The target was imidazoleglycerol-phosphate dehydratase from leotiomyceta, represented by a sequence that may be only one domain: MGSPLPVRSAALARDTNETKIQLAINLDGGEFPADTDARLLKATAGHASQSSKSQIISVNTGIGFLDHMLHALAKHAGWSFAINCEGDLHKVDG

The starting binder was a nanobody, numbered here sequentially along its chain: QVQLVESGGGLVQAGGSLRLSCAASGSIANARFLGWYRQAPGKQRELVAAINGAGSIYYADSVKGRFTLSRDNAKNTVYLQMNSLKPEDTAVYYCNVDFSLEYWGQGTQVTVSS

Predicted complex (target, then binder):
């Protein structure tokens, strides 16, 4: 593990007054970056998600259609993908 | 397959302390992401504390300042030190690792009496 930065994976957290979002992705499946925000573990609690050694999908946006779409996208793309959203989700910026 | 064994629960008076332990068997003893969750009767399981692969620790607001997560790498064990316990902390406590969704232990019961 000599690489200082994962080339094909990323983790991001963004907190606003109304919305807190954490996400992680690995384009090759497998595990997320070590610095992935630990709040993403919330997405595993009581949610329909998928986890295996080759692919982790854990989606909780609070919007059922979006959760289904993101799960299907990640599964077919072969990604590992996790997202957790908290807050007022009906306010959408264009 | 991972088996997780939680221990250290019990009955304690409000204001008391307990130390929970989480031991993982098999191939995930060095898991990079670990979370402590709790589930009270009639409620959904919630994350109360977690550590990521870089050593960063999250605490839920309801337990911040009262609970402390720590690791003992020599024993492949993670602890949750729970101080200043309140009746609302009453729940079954579970640990889980690396975003596993299918493998939850039996948990350990914590009951805080007033």
């Amino acid at each position: 593990m000599g690489s200082p930065l994962p080339v094909r994976s990323a983790a991001l957290a963004r907190d606003t007054n109304e919305t807190k979002i954490q996400l992680a992705i690995n384009l090759d499946g497998g595990e997320f970056p070590a610095d992935t925000d630990a709040r993403l573990l919330k997405a595993t609690a009581g949610h329909a998600s998928q986890s295996s050694k080759s692919q982790i999908i854990s989606v909780n946006t609070g919007i059922g259609f979006l959760d289904h779409m993101l799960h299907a996208l990640a599964k077919h793309a072969g990604w590992s993908f996790a997202i957790n959203c908290e807050g007022d989700l009906h306010k959408v910026d264009g | 397959q991972v088996q997780l064994v939680e221990s250290g629960g019990g009955l304690v008076q409000a204001g008391g302390s307990l130390r929970l332990s989480c031991a993982a068997s098999g191939s995930i003893a060095n898991a990079r992401f670990l979370g402590w969750y709790r589930q009270a009767p009639g409620k959904q399981r919630e994350l109360v504390a977690a550590i990521n692969g870089a050593g960063s620790i999250y605490y839920a607001d309801s337990v911040k300042g009262r609970f402390t997560l720590s690791r003992d790498n020599a024993k492949n064990t993670v602890y949750l030190q729970m101080n200043s316990l309140k009746p609302e902390d009453t729940a079954v406590y579970y640990c889980n690792v690396d975003f596993s969704l299918e493998y939850w232990g039996q948990g350990t019961q914590v009951t805080v009496s007033s």

All structures and effects on binding were computed, not measured.

The first variant carried N52R and was predicted to bind far less well than the starting design. In the binder's CDR2, Asn52 had hydrogen-bonded to the backbone of target Thr36. With arginine there, no reliable complex emerged, possibly because so long a side chain could not fit a short-range polar contact.

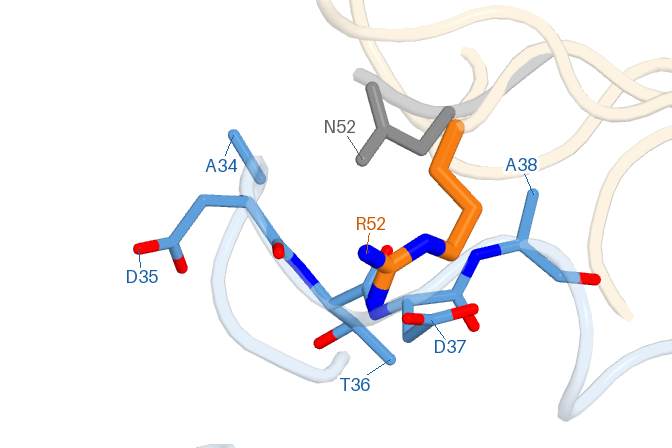
N52R is overlaid on the earlier pose near target Asp35, Thr36 and Ala38, with the old side chain gray, the new one orange and target residues blue. In every panel, a dashed line is a polar contact in that particular model; the text follows the consensus of the predictions, so the two can differ.

Following L101R, the complex showed severely impaired predicted binding. Leu101 in CDR3 had rested against Thr44 of the target helix, and the arginine variant could not be placed with confidence. A long, charged side chain may have been hard to accommodate there.

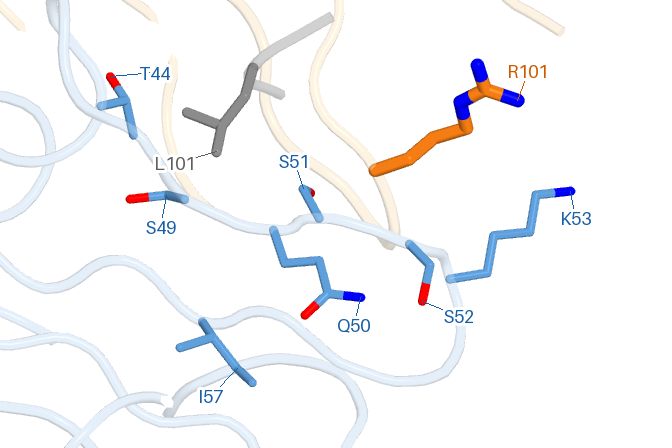
L101R is overlaid on the earlier pose near target Thr44, Ser49, Gln50 and Ser51.

The binder was next changed by A54G, and a large predicted impairment followed. Ala54 in CDR2 had contacted target Asp35 and shared a backbone hydrogen bond with target Ala34. Glycine can form the same bond, so the lack of a well-defined complex may reflect the missing methyl group or a more flexible loop.

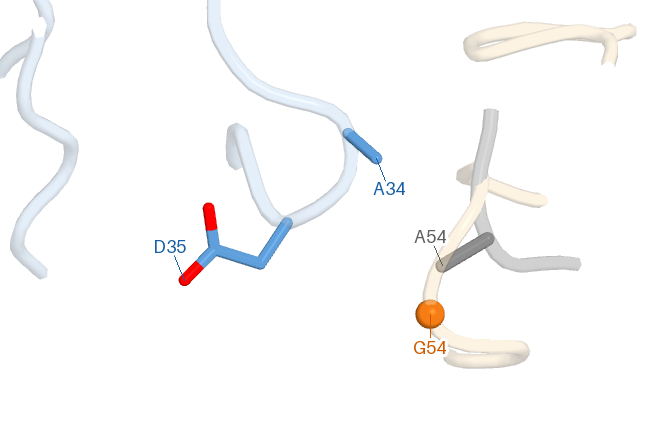
A54G is shown beside target Ala34 and Asp35.

With D98I in place, predicted binding fell. Asp98 in CDR3 had made no consistent contact, and isoleucine only grazed target Leu41 and Ala45. The binder also shifted, separating its Leu47 from target Leu41 and costing its Tyr58 both packing and a hydrogen bond with target Lys42. These losses probably outweighed the marginal new contacts.

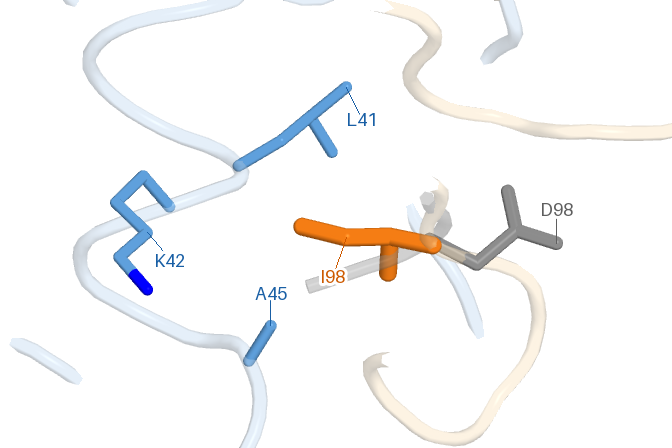
D98I is shown near target Leu41, Lys42 and Ala45, with the old binder overlaid on the new pose.

Once A54I and L101A were in the sequence, predicted affinity was higher, and this variant replaced the starting design as the current lead. In CDR2, Ile54 lay against target Ala34 and Asp35, though without alanine's backbone hydrogen bond. In CDR3, Ala101 exchanged leucine's contact with target Thr44 for contacts with Ser49 and Gln50, and its backbone hydrogen-bonded to target Ser51. The smaller residue may have let the loop approach the target strand, but neither mutation was tested alone.

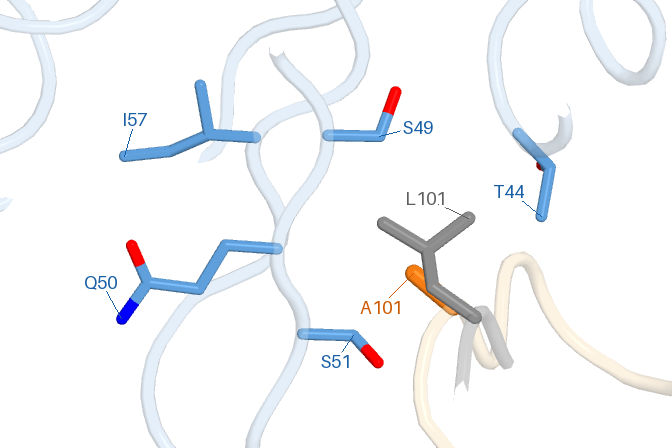
L101A is shown with target Thr44, Ser49, Gln50 and Ser51.

The binder with F33V and L34Y underperformed the current lead in predicted binding. Phe33 in CDR1 had reached target Phe32, Ala34, Thr36 and Leu41, whereas valine met only Ala38 and Leu41. Binder Tyr34, like the leucine it replaced, scarcely reached target Leu41. Binder Arg32 also lost its hydrogen bond to the backbone of target Phe32, and binder Asp98 came near the like-charged target Glu31. Losing the ring at position 33 was a plausible cause, although the mutations were not separated.

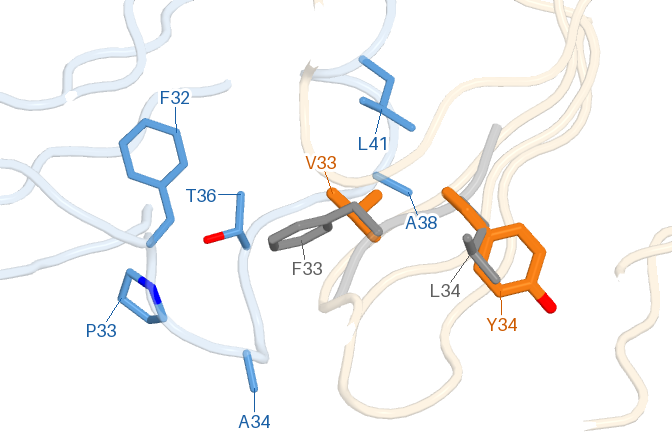
F33V and L34Y are shown with target Phe32, Ala34, Thr36, Ala38 and Leu41.

The next variant carried F33Y and was predicted to bind less well than the current lead. Tyrosine kept contact with target Thr36 and Leu41 and added hydrogen bonds to Thr36 and the backbones of Phe32 and Pro33, but gave up packing against Phe32 and Ala34. A hydroxyl must shed water to enter an interface, and the new bonds may not have repaid both that cost and the lost packing.

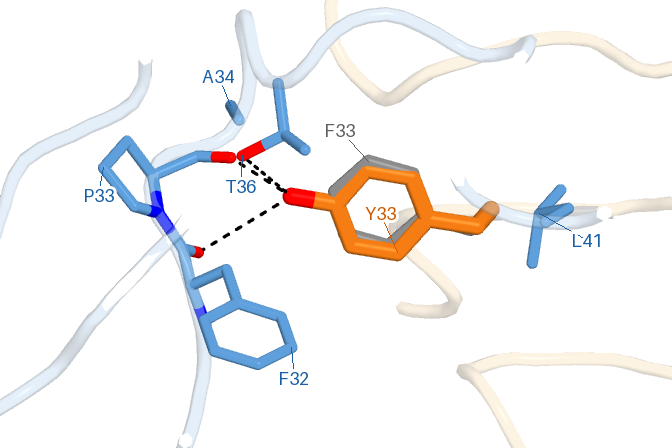
F33Y is shown with target Phe32, Pro33, Thr36 and Leu41.

Following L34V, the complex showed improved predicted binding, and the mutation joined A54I and L101A in the current lead. Both leucine and valine at this CDR1 position only brushed target Leu41, and binder Phe99 lost a backbone hydrogen bond to target Ser51. The contacts therefore did not explain the gain, which may have arisen within the nanobody itself.

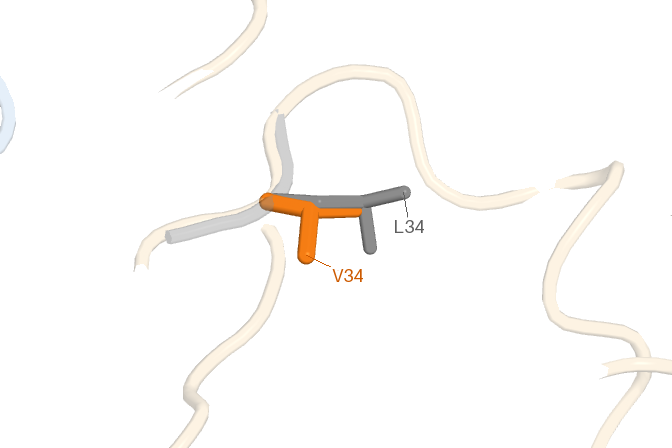
L34V is shown with no target residue near enough to be drawn.

The binder was then changed by R32Y and A50P, with a large predicted impairment. Arg32 in CDR1 had formed a salt bridge with target Glu31 and a hydrogen bond to the backbone of target Phe32; tyrosine merely lay against Glu31 and Ala34. In CDR2, Pro50 kept alanine's contact with target Ala38 but lost Leu41. Elsewhere, binder Tyr37 moved from target Leu41 to Ala45, binder Phe33 left target Ala34, and binder Tyr58 lost its hydrogen bond to target Lys42. Either the missing charge or proline's backbone constraint could have contributed.

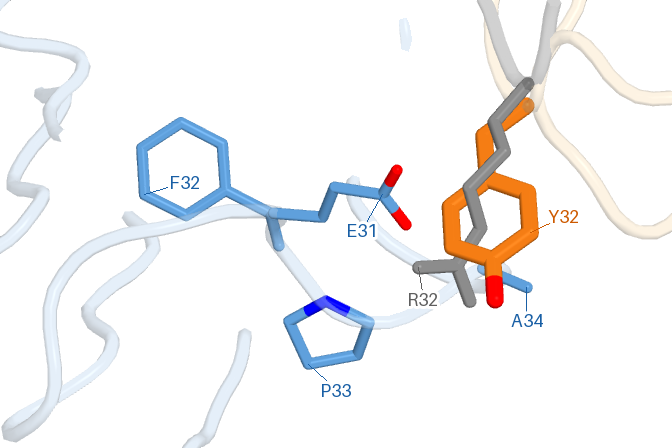
R32Y is shown with target Glu31, Phe32 and Ala34.

With N52E and I54P in place, predicted binding fell sharply. In CDR2, Asn52 had bonded to the backbone of target Thr36 and touched Ala38, while Ile54 had covered target Ala34 and Asp35. The variant had no dependable binding mode. Glutamate may have been repelled by nearby target aspartates, or proline may have distorted the loop.

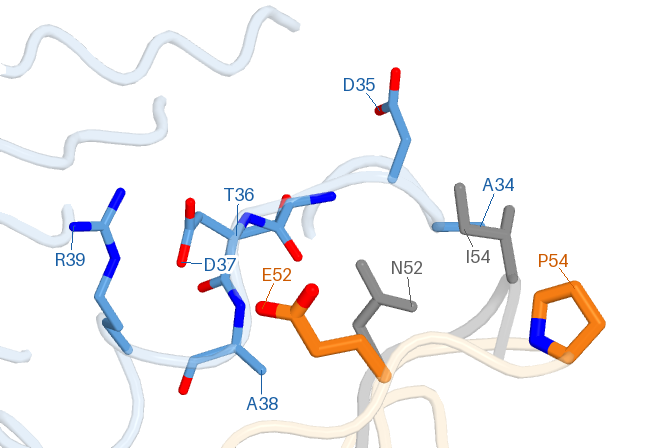
N52E and I54P are overlaid on the earlier pose beside target Ala34 through Arg39.

Once E102D was in the sequence, predicted affinity was essentially unchanged, and the current lead was kept. Glu102 in CDR3 had touched target Ser51 and bonded to it through its own backbone. Aspartate kept that hydrogen bond, added another to the Ser51 backbone and shifted its packing to target Gln50. Binder Ala101 and Trp104 also gained contacts with target Thr44 and Ala45, respectively, yet these additions brought no evident benefit.

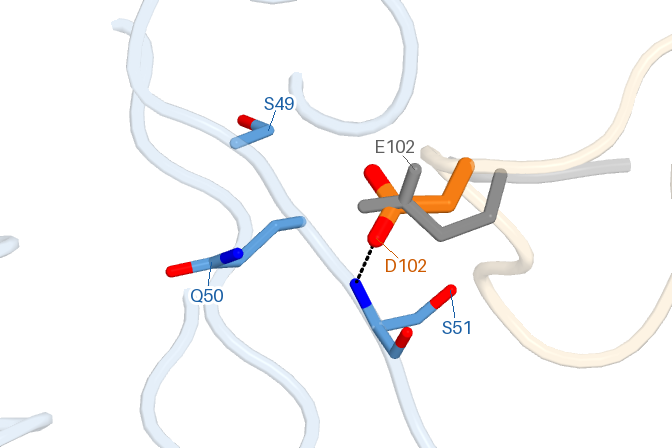
E102D is shown with target Ser49, Gln50 and Ser51.

The binder with N52K and F99Y fell far short of the current lead in predicted binding. Phe99 in CDR3 had occupied a hydrophobic patch formed by target Phe32, Leu40, Leu41 and Ile56, and binder Asn52 had bonded to the backbone of target Thr36. No convincing complex was obtained. A hydroxyl in the nonpolar patch, an overlong lysine or both could have been responsible.

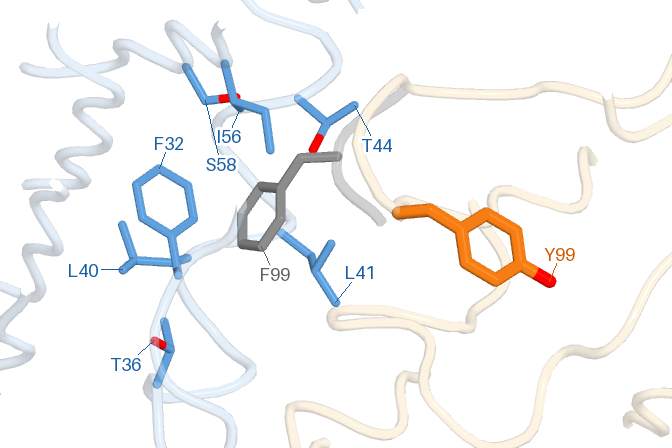
F99Y is overlaid on the earlier pose among target Phe32, Leu40, Leu41 and Ile56.

A variant carrying N96H was predicted to bind far more weakly than the current lead. Asn96 in CDR3 had made only glancing contact with target Thr44, too little to explain why the histidine variant could not be reliably positioned. The asparagine may instead have supported the shape of the loop.

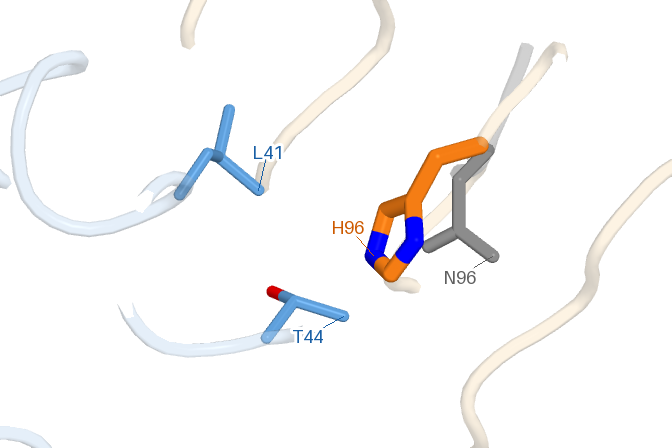
N96H is overlaid on the earlier pose near target Leu41 and Thr44.

Following N52L and S56K, both in CDR2, predicted binding was greatly impaired, and the arrangement of the complex became uncertain. Leucine is close to asparagine in size, but its side chain cannot hydrogen-bond to the backbone of target Thr36. Binder Ser56 had only skimmed target Ala38, which made position 52 the likelier cause without excluding the lysine.

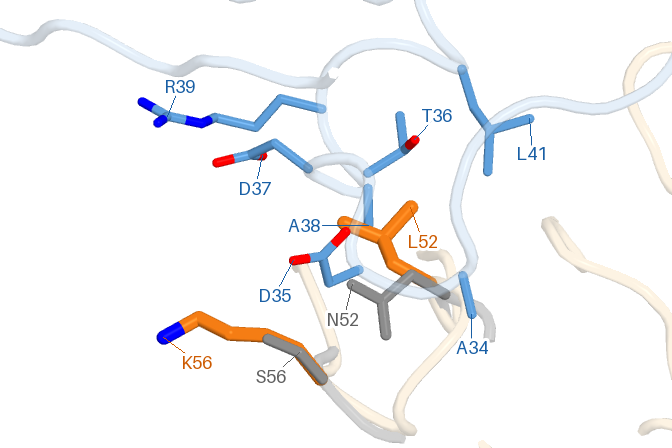
N52L and S56K are overlaid on the earlier pose near target Thr36, Ala38 and Arg39.

The binder was changed by R32H and V34D, both in CDR1, and a large predicted impairment followed, with no trustworthy placement on the target. Histidine, shorter than arginine and mostly neutral, was unlikely to preserve the salt bridge to target Glu31. Val34 had hardly met target Leu41, but a charge in its place could have disturbed the binder's own packing.

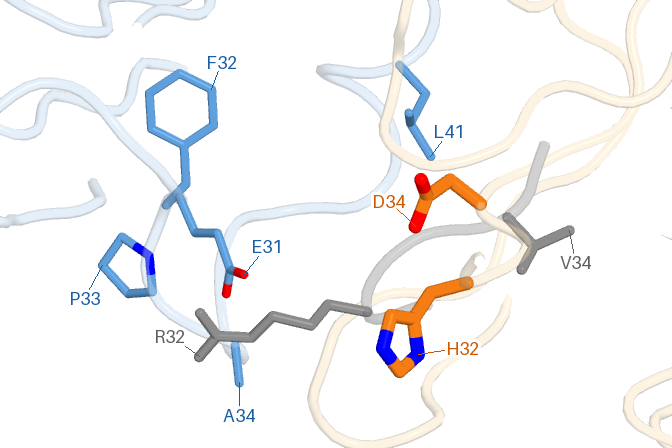
R32H and V34D are overlaid on the earlier pose near target Glu31, Phe32, Ala34 and Leu41.

With I54M in place, predicted binding stayed about level, and the current lead retained isoleucine. Methionine made the same CDR2 contacts with target Ala34 and Asp35 and restored the backbone hydrogen bond to Ala34. The position appeared to accept either sizeable hydrophobic side chain.

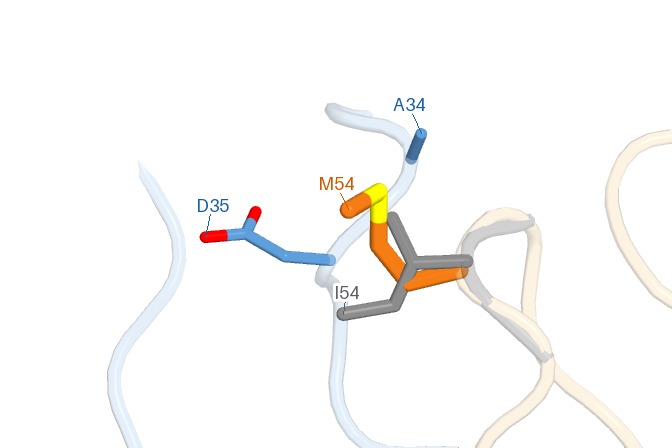
I54M is shown beside target Ala34 and Asp35.

Once F99Q was in the sequence, predicted affinity was much lower. The CDR3 ring that had nestled among target Phe32, Leu40, Leu41 and Ile56 was gone, and no well-supported complex remained. A flexible, polar amide was probably a poor partner for this hydrophobic patch.

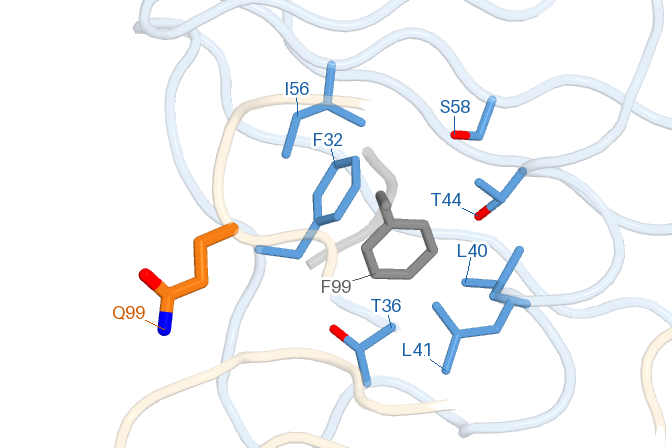
F99Q is overlaid on the earlier pose among target Phe32, Leu40, Leu41 and Ile56.

The binder with A50F greatly underperformed the current lead in predicted binding. Ala50 in CDR2 had fitted against target Ala38 and Leu41, whereas the variant's position on the target was unresolved. There was probably room beside the helix for a methyl group but not for an aromatic ring.

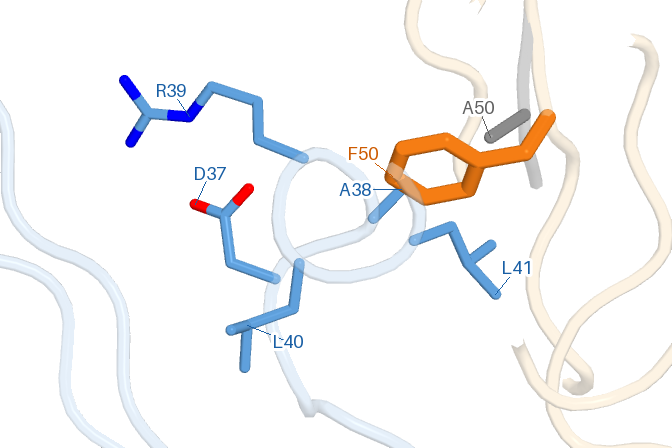
A50F is overlaid on the earlier pose beside target Asp37 through Leu41.

The best design overall carried L34V, A54I and L101A. It was predicted to bind far better than the starting nanobody, with moderate confidence in the modelled interface.

Its sequence was: QVQLVESGGGLVQAGGSLRLSCAASGSIANARFVGWYRQAPGKQRELVAAINGIGSIYYADSVKGRFTLSRDNAKNTVYLQMNSLKPEDTAVYYCNVDFSAEYWGQGTQVTVSS

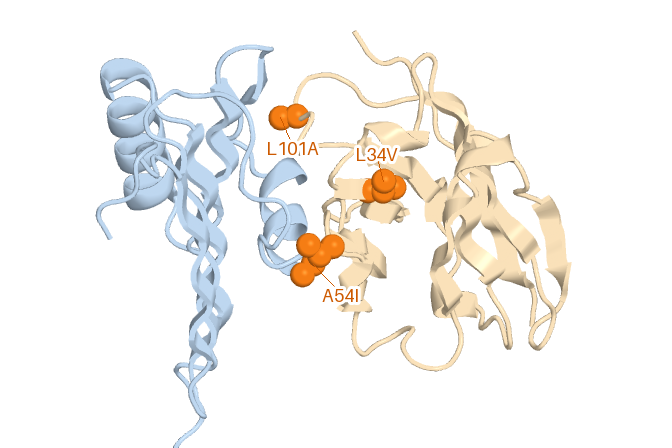
The final complex is shown with the target pale blue, the binder pale orange and the side chains changed by L34V, A54I and L101A as orange spheres.

Taken together, the predictions favored a binder that surrounded target Leu41 with nonpolar groups and held the preceding loop through polar contacts. On the binder, this meant phenylalanine at 99 for the hydrophobic patch, phenylalanine rather than tyrosine at 33, and a small alanine at 50, with Tyr37, Leu47, Tyr58 and Trp104 lining the target helix. Binder Arg32 paired with target Glu31, while binder Asn52 and Gly53 hydrogen-bonded to the target backbone. Isoleucine or methionine at binder position 54 was favored in combination with alanine at 101, as was valine at 34, and either acidic residue served at 102.

The predictions disfavored bulk at binder position 50, glycine at 54, histidine at 96, isoleucine at 98, glutamine at 99 and arginine at 101. Every variant that replaced Arg32 or Asn52 also fared far worse, although only N52R was tested alone. Extra hydrogen bonds were not in themselves enough to improve predicted binding.